Interviewer: This site on nucleoside diphosphate kinase from Clostridium perfringens mixes nonpolar side chains with lysines and acidic residues. How does a binder cover the oily parts while accommodating charges that prefer water?

The target sequence is: MRLEKSLVLIKPDAVERNLIGKILEVYEGAGLKIKAMEMKQINKDFAEKHYEEHRDKQFFNSLIKYITRSPLVALILEGEDAIDKIRSLNGATNPEKAEFGTIRRRFALSGTENSVHASDSIESAEKEIKLWFPKVFYEEICG

The starting minibinder, 76 residues long, is: MPLTPQERFRRDNEAALAALRRAGRSGRSEELRRAFLRVYEVIEEALQQGIPIGALDKKADAVLDRVLAEFRRRRQ

Predicted starting complex, target first:
């Protein structure tokens, strides 16, 4: 049994379309526990920290504009093999290639407006949880 | 002579970082938890009041990362 945590976002395109509840149902229905949840609109500086590894990509500026345009929901989800499980529930980034039943197949508008984010590794999850939920992170490390 | 809001933030931020460094040297988990959280509380209060935090946010990040790394090394 390997309990893992992932940083998950319900992105602006999904929040704008009132999909928070439908998306949370998928995660909780799969046995994942919500350990933290916050709705917020992030500014450019914060978004650039999250997407730092993409800073030199052509799509970087449009990505920052997208993720900051309206509120999103940030989550810490916990569960057995959560990193891989959540990514499987999300589906492929391109919604036309996402498997049936996945969040992106059901709800994503495009490869860019793709409704959800999830950490891609244990290492990335730690970095992202520290960035998005520092109080939760330090309470657990020191607790 | 009362401090300006910016002077209060600077004082509180410096005190919080000093306490974090002390907690890092002691290695006591409860002291570290409180010190980490206090740094974030001071920054959040300044942002809510519209106080410019400038380069102090980066200074706080550097101290936080250094203390966390040392704490983890001691526990291994």
């Amino acid at each position: 049994m390997r309990l893992e945590k992932s940083l998950v976002l319900i992105k602006p395109d999904a929040v704008e379309r009132n999909l928070i509840g439908k998306i949370l149902e998928v995660y909780e229905g799969a046995g994942l526990k919500i350990k933290a949840m916050e709705m917020k609109q992030i500014n450019k500086d914060f978004a650039e920290k999250h997407y730092e590894e993409h800073r030199d990509k052509q799509f970087f500026n449009s990505l920052i504009k997208y993720i900051t345009r309206s509120p999103l929901v940030a989550l810490i989800l916990e569960g057995e093999d959560a990193i891989d499980k959540i990514r499987s529930l999300n589906g492929a980034t391109n919604p036309e290639k996402a498997e049936f039943g996945t969040i992106r197949r059901r709800f994503a508008l495009s490869g860019t407006e793709n409704s959800v984010h999830a950490s891609d590794s244990i290492e990335s999850a730690e970095k992202e949880i520290k960035l998005w939920f520092p109080k939760v992170f330090y309470e657990e490390i020191c607790g | 002579m009362p401090l300006t809001p910016q002077e209060r933030f600077r004082r509180d931020n410096e005190a919080a970082l000093a306490a974090l460094r002390r907690a890092g040297r002691s290695g006591r988990s409860e002291e570290l938890r409180r010190a980490f959280l206090r740094v974030y509380e001071v920054i959040e209060e300044a942002l809510q009041q519209g106080i410019p935090i400038g380069a102090l946010d980066k200074k706080a990040d550097a101290v936080l990362d250094r203390v966390l790394a040392e704490f983890r090394r001691r526990r291994q």

Designer: It faces the site with its second and third helices. All structures and outcomes here are computed, and none is measured. Each trial makes changes to the best binder so far, the template, and is compared with it.

Interviewer: The first trial is S29P+E44H, in helix 2. Ser29 grazes the target's Cys142, and Glu44 forms a salt bridge with its Lys135.

Designer: Predicted affinity rises sharply, and this becomes the template. Pro29 still only grazes Cys142, while His44 hydrogen-bonds to the backbone of target Leu131 and rests against Pro134. Binder Leu37, Tyr40 and Leu47 gain contacts too. Histidine may seat the helix more closely, though the two changes share the credit.

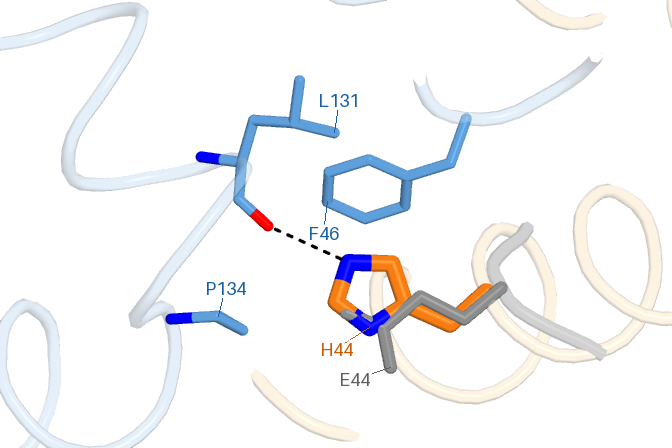
E44H near target Phe46, Leu131 and Pro134, with the old binder overlaid on the new pose, the old side chain gray, the new orange and target residues blue. These views use one predicted model apiece and draw its polar contacts as dashes; the text counts only contacts that most of the models share.

Interviewer: What about Y40F+H44E+L47M? Tyr40 lies against target Lys130, Pro134 and Tyr138, His44 has that backbone bond, and Leu47 meets target Asn43, Asp45, Phe46 and Lys49.

Designer: Predicted affinity is much lower. Phe40 loses Lys130, Glu44 returns to Lys135, and Met47 has no lasting contact. The restored salt bridge apparently cannot make up for the lost packing.

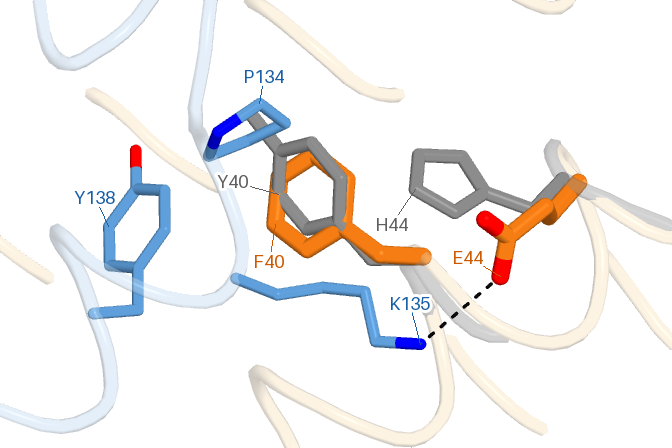
Y40F and H44E near target Pro134, Lys135 and Tyr138, with the old binder overlaid on the new pose.

Interviewer: In helix 3, D57S+D65N replaces the aspartates paired with target Lys49 and Lys130. Asp57 also sits near the like charge of target Glu52.

Designer: This variant is far less likely to bind, by the model. Ser57 and Asn65 hydrogen-bond to the same lysines. Losing the charge pairs may cost more here than easing the repulsion returns.

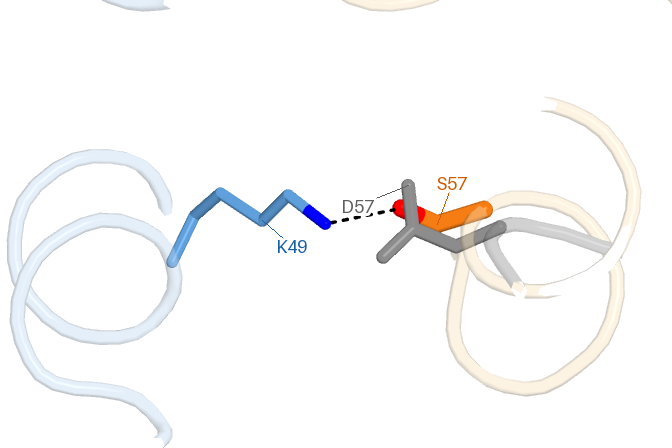
D57S beside target Lys49.

Interviewer: And L37E+V63E? Leu37 nestles against target Pro134, Lys135 and Tyr138, while Val63 has no regular partner on the target.

Designer: Predicted affinity falls steeply, and no reliable bound arrangement emerges. Burying a carboxylate where leucine sat is probably costly, but V63E could also disturb the binder's fold.

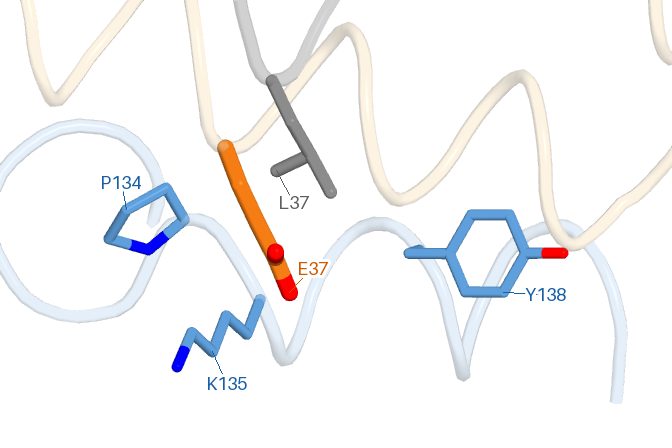
L37E beside target Pro134, Lys135 and Tyr138.

Interviewer: F36V+L37I changes that leucine and its neighbour Phe36, which contacts target Tyr138 and Cys142.

Designer: Predicted affinity is far lower, with the binder's position uncertain. Both replacements are nonpolar, but they branch close to the backbone, which may suit neither the helix nor this surface.

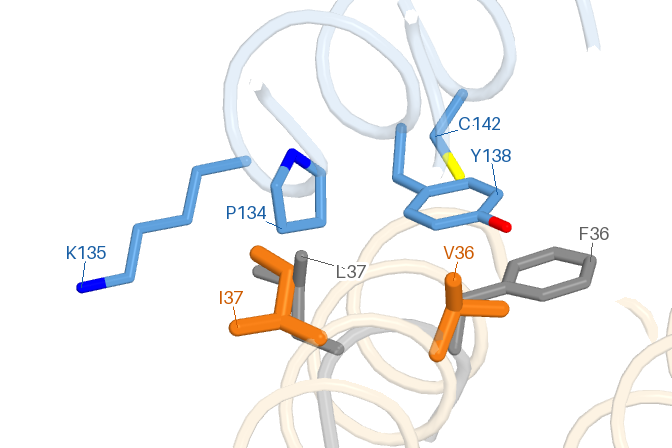
F36V and L37I with target Pro134, Lys135, Tyr138 and Cys142.

Interviewer: How does F36Y+L47I fare? It adds a hydroxyl to the ring by target Tyr138 and reshapes the leucine against target Phe46.

Designer: By the model, it is much less likely to bind. There are no trustworthy contacts to read, though either spot may be sensitive to small differences in shape.

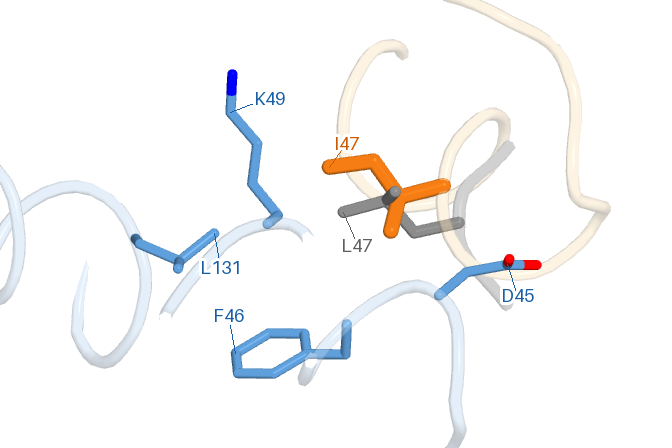
L47I among target Asp45, Phe46, Lys49 and Leu131.

Interviewer: Take D57S+L64V+D65N. The aspartates pair with target Lys49 and Lys130, and Leu64 brushes target Tyr138.

Designer: Predicted affinity is higher, and all three changes enter the template. Ser57 and Asn65 hydrogen-bond to the lysines, and Val64 lightly touches target Lys130 and Tyr138. D57S+D65N alone does badly on the same template, so L64V makes the difference in this combination. Its faint contacts do not explain why.

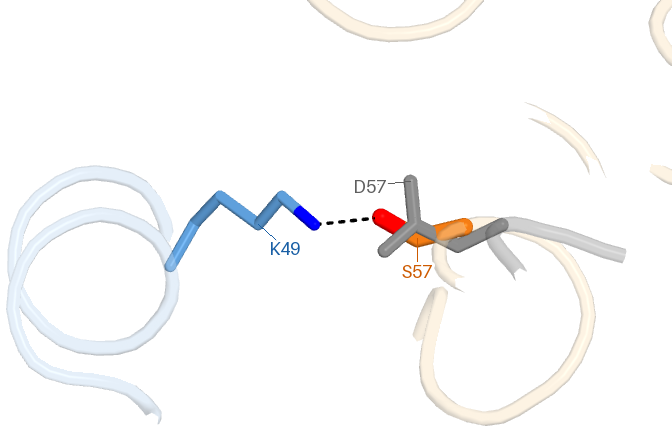
D57S facing target Lys49.

Interviewer: What happens with L56D+D61E? Leu56 makes no sustained target contact, and Asp61 pairs with target Lys49, close to Glu52.

Designer: Predicted affinity rises, so both are carried forward. Asp56 also has no regular partner, Glu61 keeps the salt bridge and the nearby like charge, and binder His44 gains contact with target Phe46. The longer acid may reach the lysine more comfortably, but its effect cannot be separated from that of L56D.

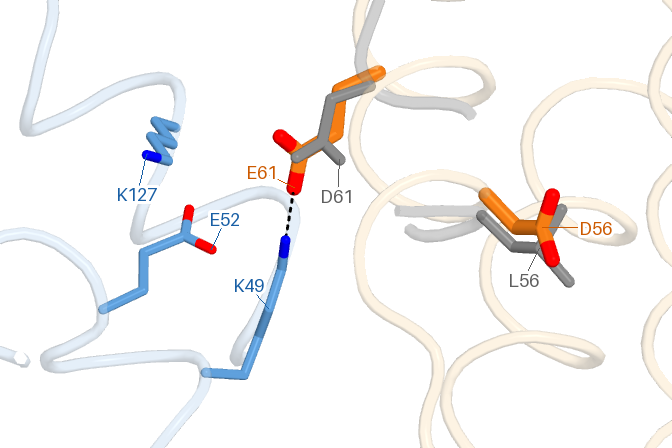
D61E and L56D with target Lys49, Glu52 and Lys127.

Interviewer: Further along helix 3 comes L68H+F71V. Leu68 rests on target Phe137, and Phe71 covers target Ile141 and Cys142.

Designer: There is a large fall in predicted affinity. His68 keeps Phe137, reaches Ile141 and hydrogen-bonds to target Lys130, but Val71 loses Cys142, and binder Leu37 and His44 shed contacts. The new bond probably cannot offset looser nonpolar packing.

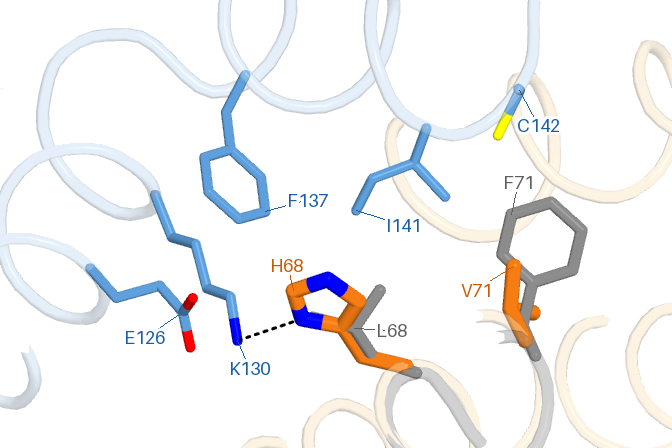
L68H and F71V with target Glu126, Lys130, Phe137, Ile141 and Cys142.

Interviewer: And P29R+F36L? Pro29 skims target Cys142, while Phe36 lies against both it and Tyr138.

Designer: Predicted affinity is much lower, and the model cannot place the binder with confidence. Leucine may cover too little of the ring's footprint, although the arginine could contribute.

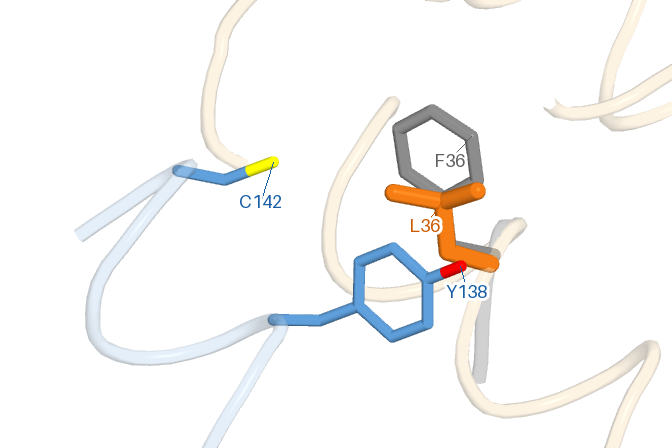
F36L near target Tyr138 and Cys142, with the variant overlaid on the template's pose.

Interviewer: Consider L37Y+Y40N+L47A. Leu37 and Tyr40 share target Pro134 and Tyr138, and Leu47 covers the patch around target Phe46.

Designer: The model makes this far less likely to bind and offers no dependable geometry. Enlarging one side chain while shrinking two plausibly spoils the fit along helix 2.

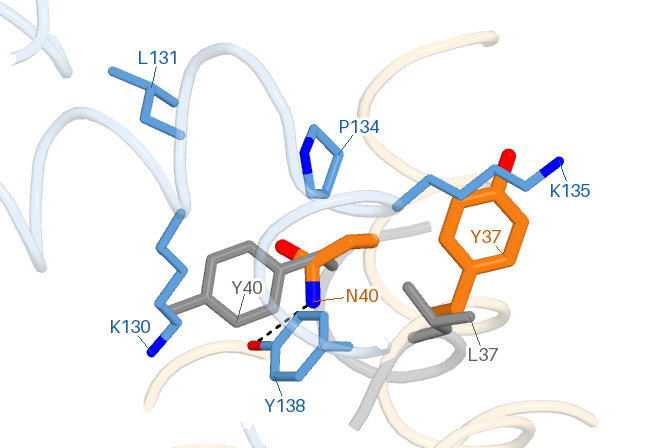
Y40N and L37Y with target Lys130, Leu131, Pro134, Lys135 and Tyr138.

Interviewer: What of G24A+L37Q+H44E? Gly24, in helix 1, has no stable target contact. Leu37 and His44 both meet target Pro134, and His44 bonds to the Leu131 backbone.

Designer: Predicted affinity falls a long way, leaving the contacts unresolved. Glutamine brings polarity to a packed position, and glutamate cannot ordinarily donate a hydrogen bond as histidine can. Either might matter.

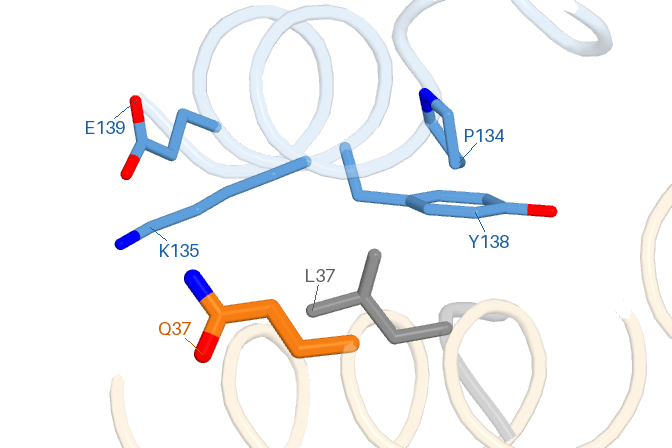
L37Q beside target Pro134, Lys135, Tyr138 and Glu139.

Interviewer: L37D+Y40F+K58W alters the pair on target Pro134 and Tyr138, plus a lysine that just reaches target Glu52.

Designer: Predicted affinity is far lower, with no convincing placement. A short, charged aspartate seems a poor substitute for leucine, but this trial cannot divide the blame.

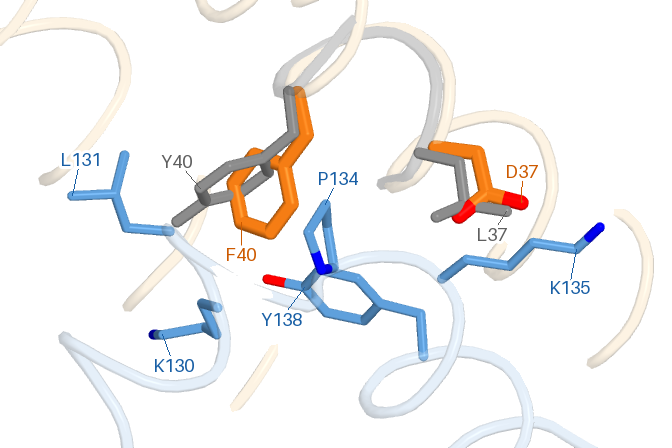
Y40F and L37D near target Lys130, Leu131, Pro134, Lys135 and Tyr138, with the variant overlaid on the template's pose.

Interviewer: How about F36Q+L37Y, where both original residues touch target Tyr138?

Designer: It is much less likely to bind, by the model, and its orientation is unclear. Glutamine may supply too little nonpolar surface, while tyrosine may crowd the leucine's space.

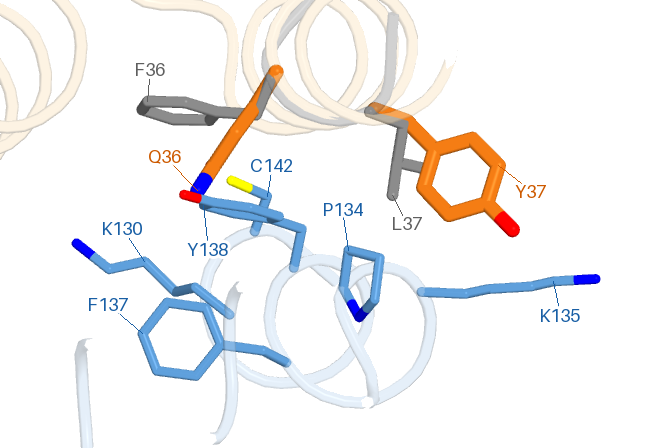
L37Y and F36Q with target Lys130, Pro134, Lys135, Phe137, Tyr138 and Cys142.

Interviewer: L37F+F71Y involves both helices, at the leucine by target Pro134 and the ring over target Ile141 and Cys142.

Designer: Predicted affinity falls greatly, and the complex is too uncertain to inspect. Nonpolar character alone may be insufficient at position 37, or the added hydroxyl at 71 may be hard to accommodate.

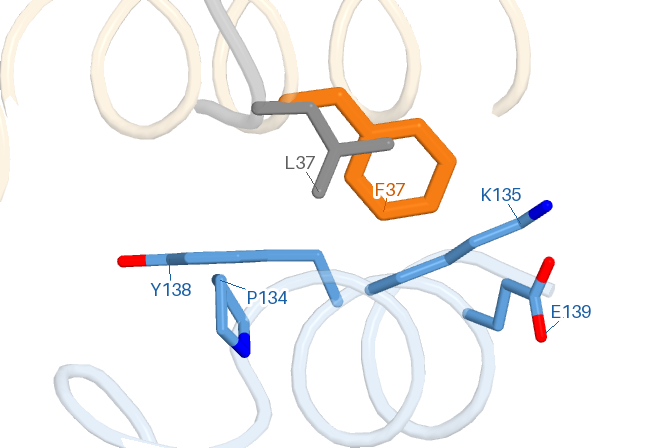
L37F beside target Pro134, Lys135, Tyr138 and Glu139.

Interviewer: What does L47F+G50E do? Leu47 contacts target Asp45, Phe46 and Lys49, with a backbone hydrogen bond to Asn43. Gly50, in a binder loop, grazes Asp45.

Designer: Predicted affinity is much lower. Phe47 keeps the packing partners but loses the hydrogen bond, and Glu50 remains marginal. Binder Tyr40 and His44 both lose packing against target Leu131, and His44 against Phe46, suggesting that the larger ring nudges the helix away.

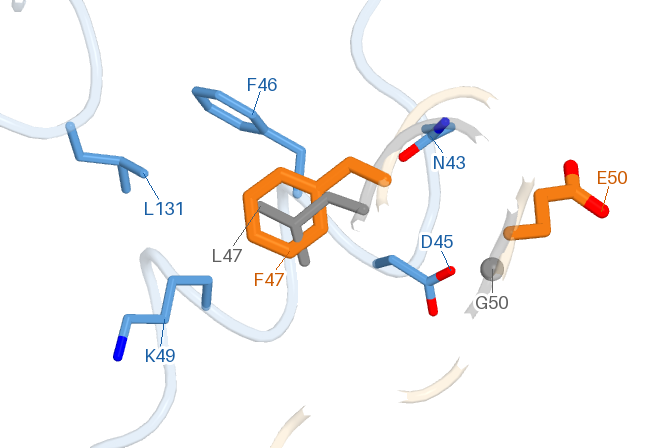
L47F and G50E with target Asn43, Asp45, Phe46, Lys49 and Leu131.

Interviewer: And F36M+S57Y? Phe36 sits against target Tyr138 and Cys142, and Ser57 hydrogen-bonds to target Lys49.

Designer: Predicted affinity falls sharply, without a credible bound structure. Flexible methionine may replace a flat ring poorly, and tyrosine may be too bulky for the serine's place.

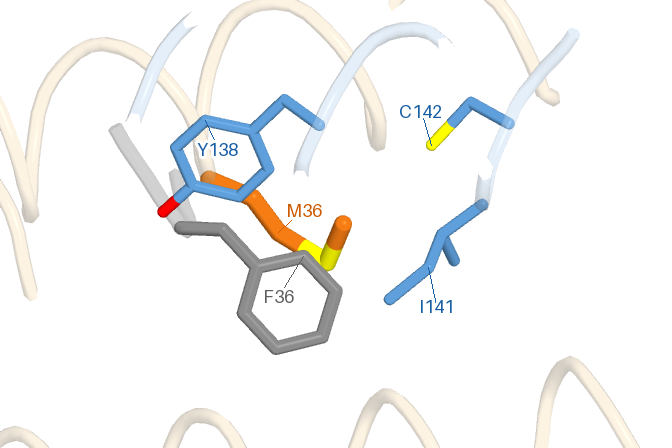
F36M near target Tyr138, Ile141 and Cys142.

Interviewer: N65E+R72T changes the asparagine bonded to target Lys130 and the arginine paired with target Glu126.

Designer: By the model, this is far less likely to bind. Glu65 hardly reaches Lys130 despite their opposite charges, and Thr72 only brushes target Ile141. The likely cost is giving up both polar links without a replacement.

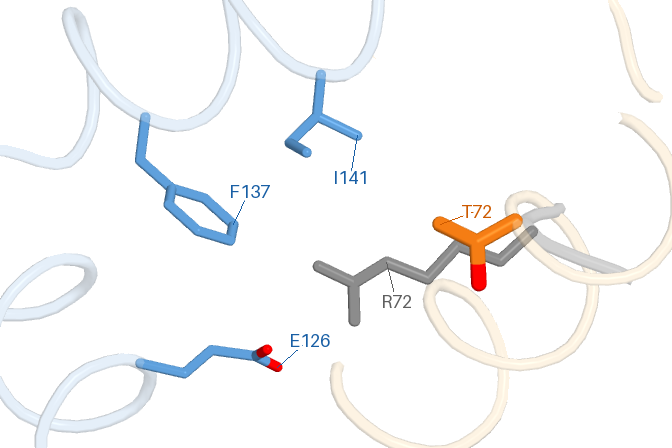
R72T with target Glu126, Phe137 and Ile141.

Interviewer: What about L32I+E61S? Leu32 lightly touches target Cys142, and Glu61 forms a salt bridge with target Lys49.

Designer: Predicted affinity is far lower, and the new contacts cannot be assigned. With position 57 already neutral, Lys49 may need the remaining acid, though isoleucine could also unsettle helix 2.

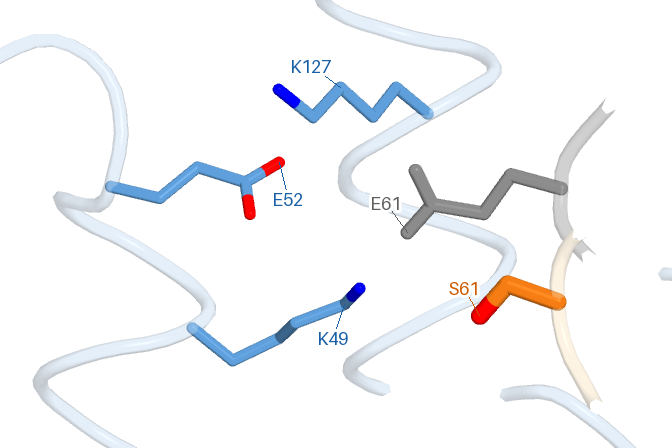
E61S near target Lys49, Glu52 and Lys127.

Interviewer: Which design ranks best overall?

Designer: The template carrying S29P+E44H+L56D+D57S+D61E+L64V+D65N. Its predicted affinity is much higher than the starting binder's, and its interface is modelled with confidence.

Its sequence is: MPLTPQERFRRDNEAALAALRRAGRSGRPEELRRAFLRVYEVIHEALQQGIPIGADSKKAEAVVNRVLAEFRRRRQ

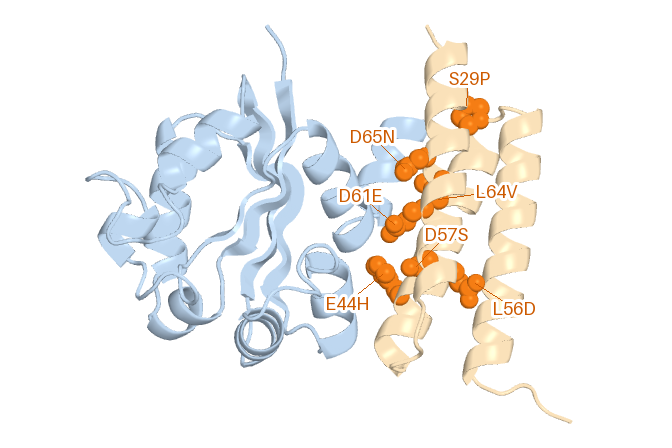
The whole final complex, with the target pale blue, the binder pale orange and side chains that differ from the start as orange spheres.

Interviewer: So what does this target want from a binder?

Designer: The predictions favor a closely fitted, largely nonpolar face on helix 2. Binder Phe36, Leu37 and Tyr40 gather around target Tyr138, reaching Pro134 on one side and Cys142 on the other. Binder His44 combines packing with a hydrogen bond to the target's Leu131 backbone, and Leu47 covers the patch at target Phe46. Binder Arg33 also meets target Tyr138, Glu139 and Cys142, but no trial varies it.

On helix 3, they favor nonpolar Leu68 and Phe71 over target Phe137, Ile141 and Cys142, with polar partners alongside: Ser57 and Glu61 for target Lys49, Asn65 for target Lys130, and Arg72 for target Glu126. The neutral pair at 57 and 65 comes out ahead only when accompanied by Val64.

The predictions argue against replacing Phe36, Leu37, Tyr40 or Leu47, even with similar side chains, against returning His44 to glutamate, and against altering Phe71 or removing the salt bridges at 61 and 72. Those changes all come in combinations, so their individual costs are uncertain. The most consistent warning is at binder positions 36 and 37, where every variant with a replacement has much lower predicted affinity.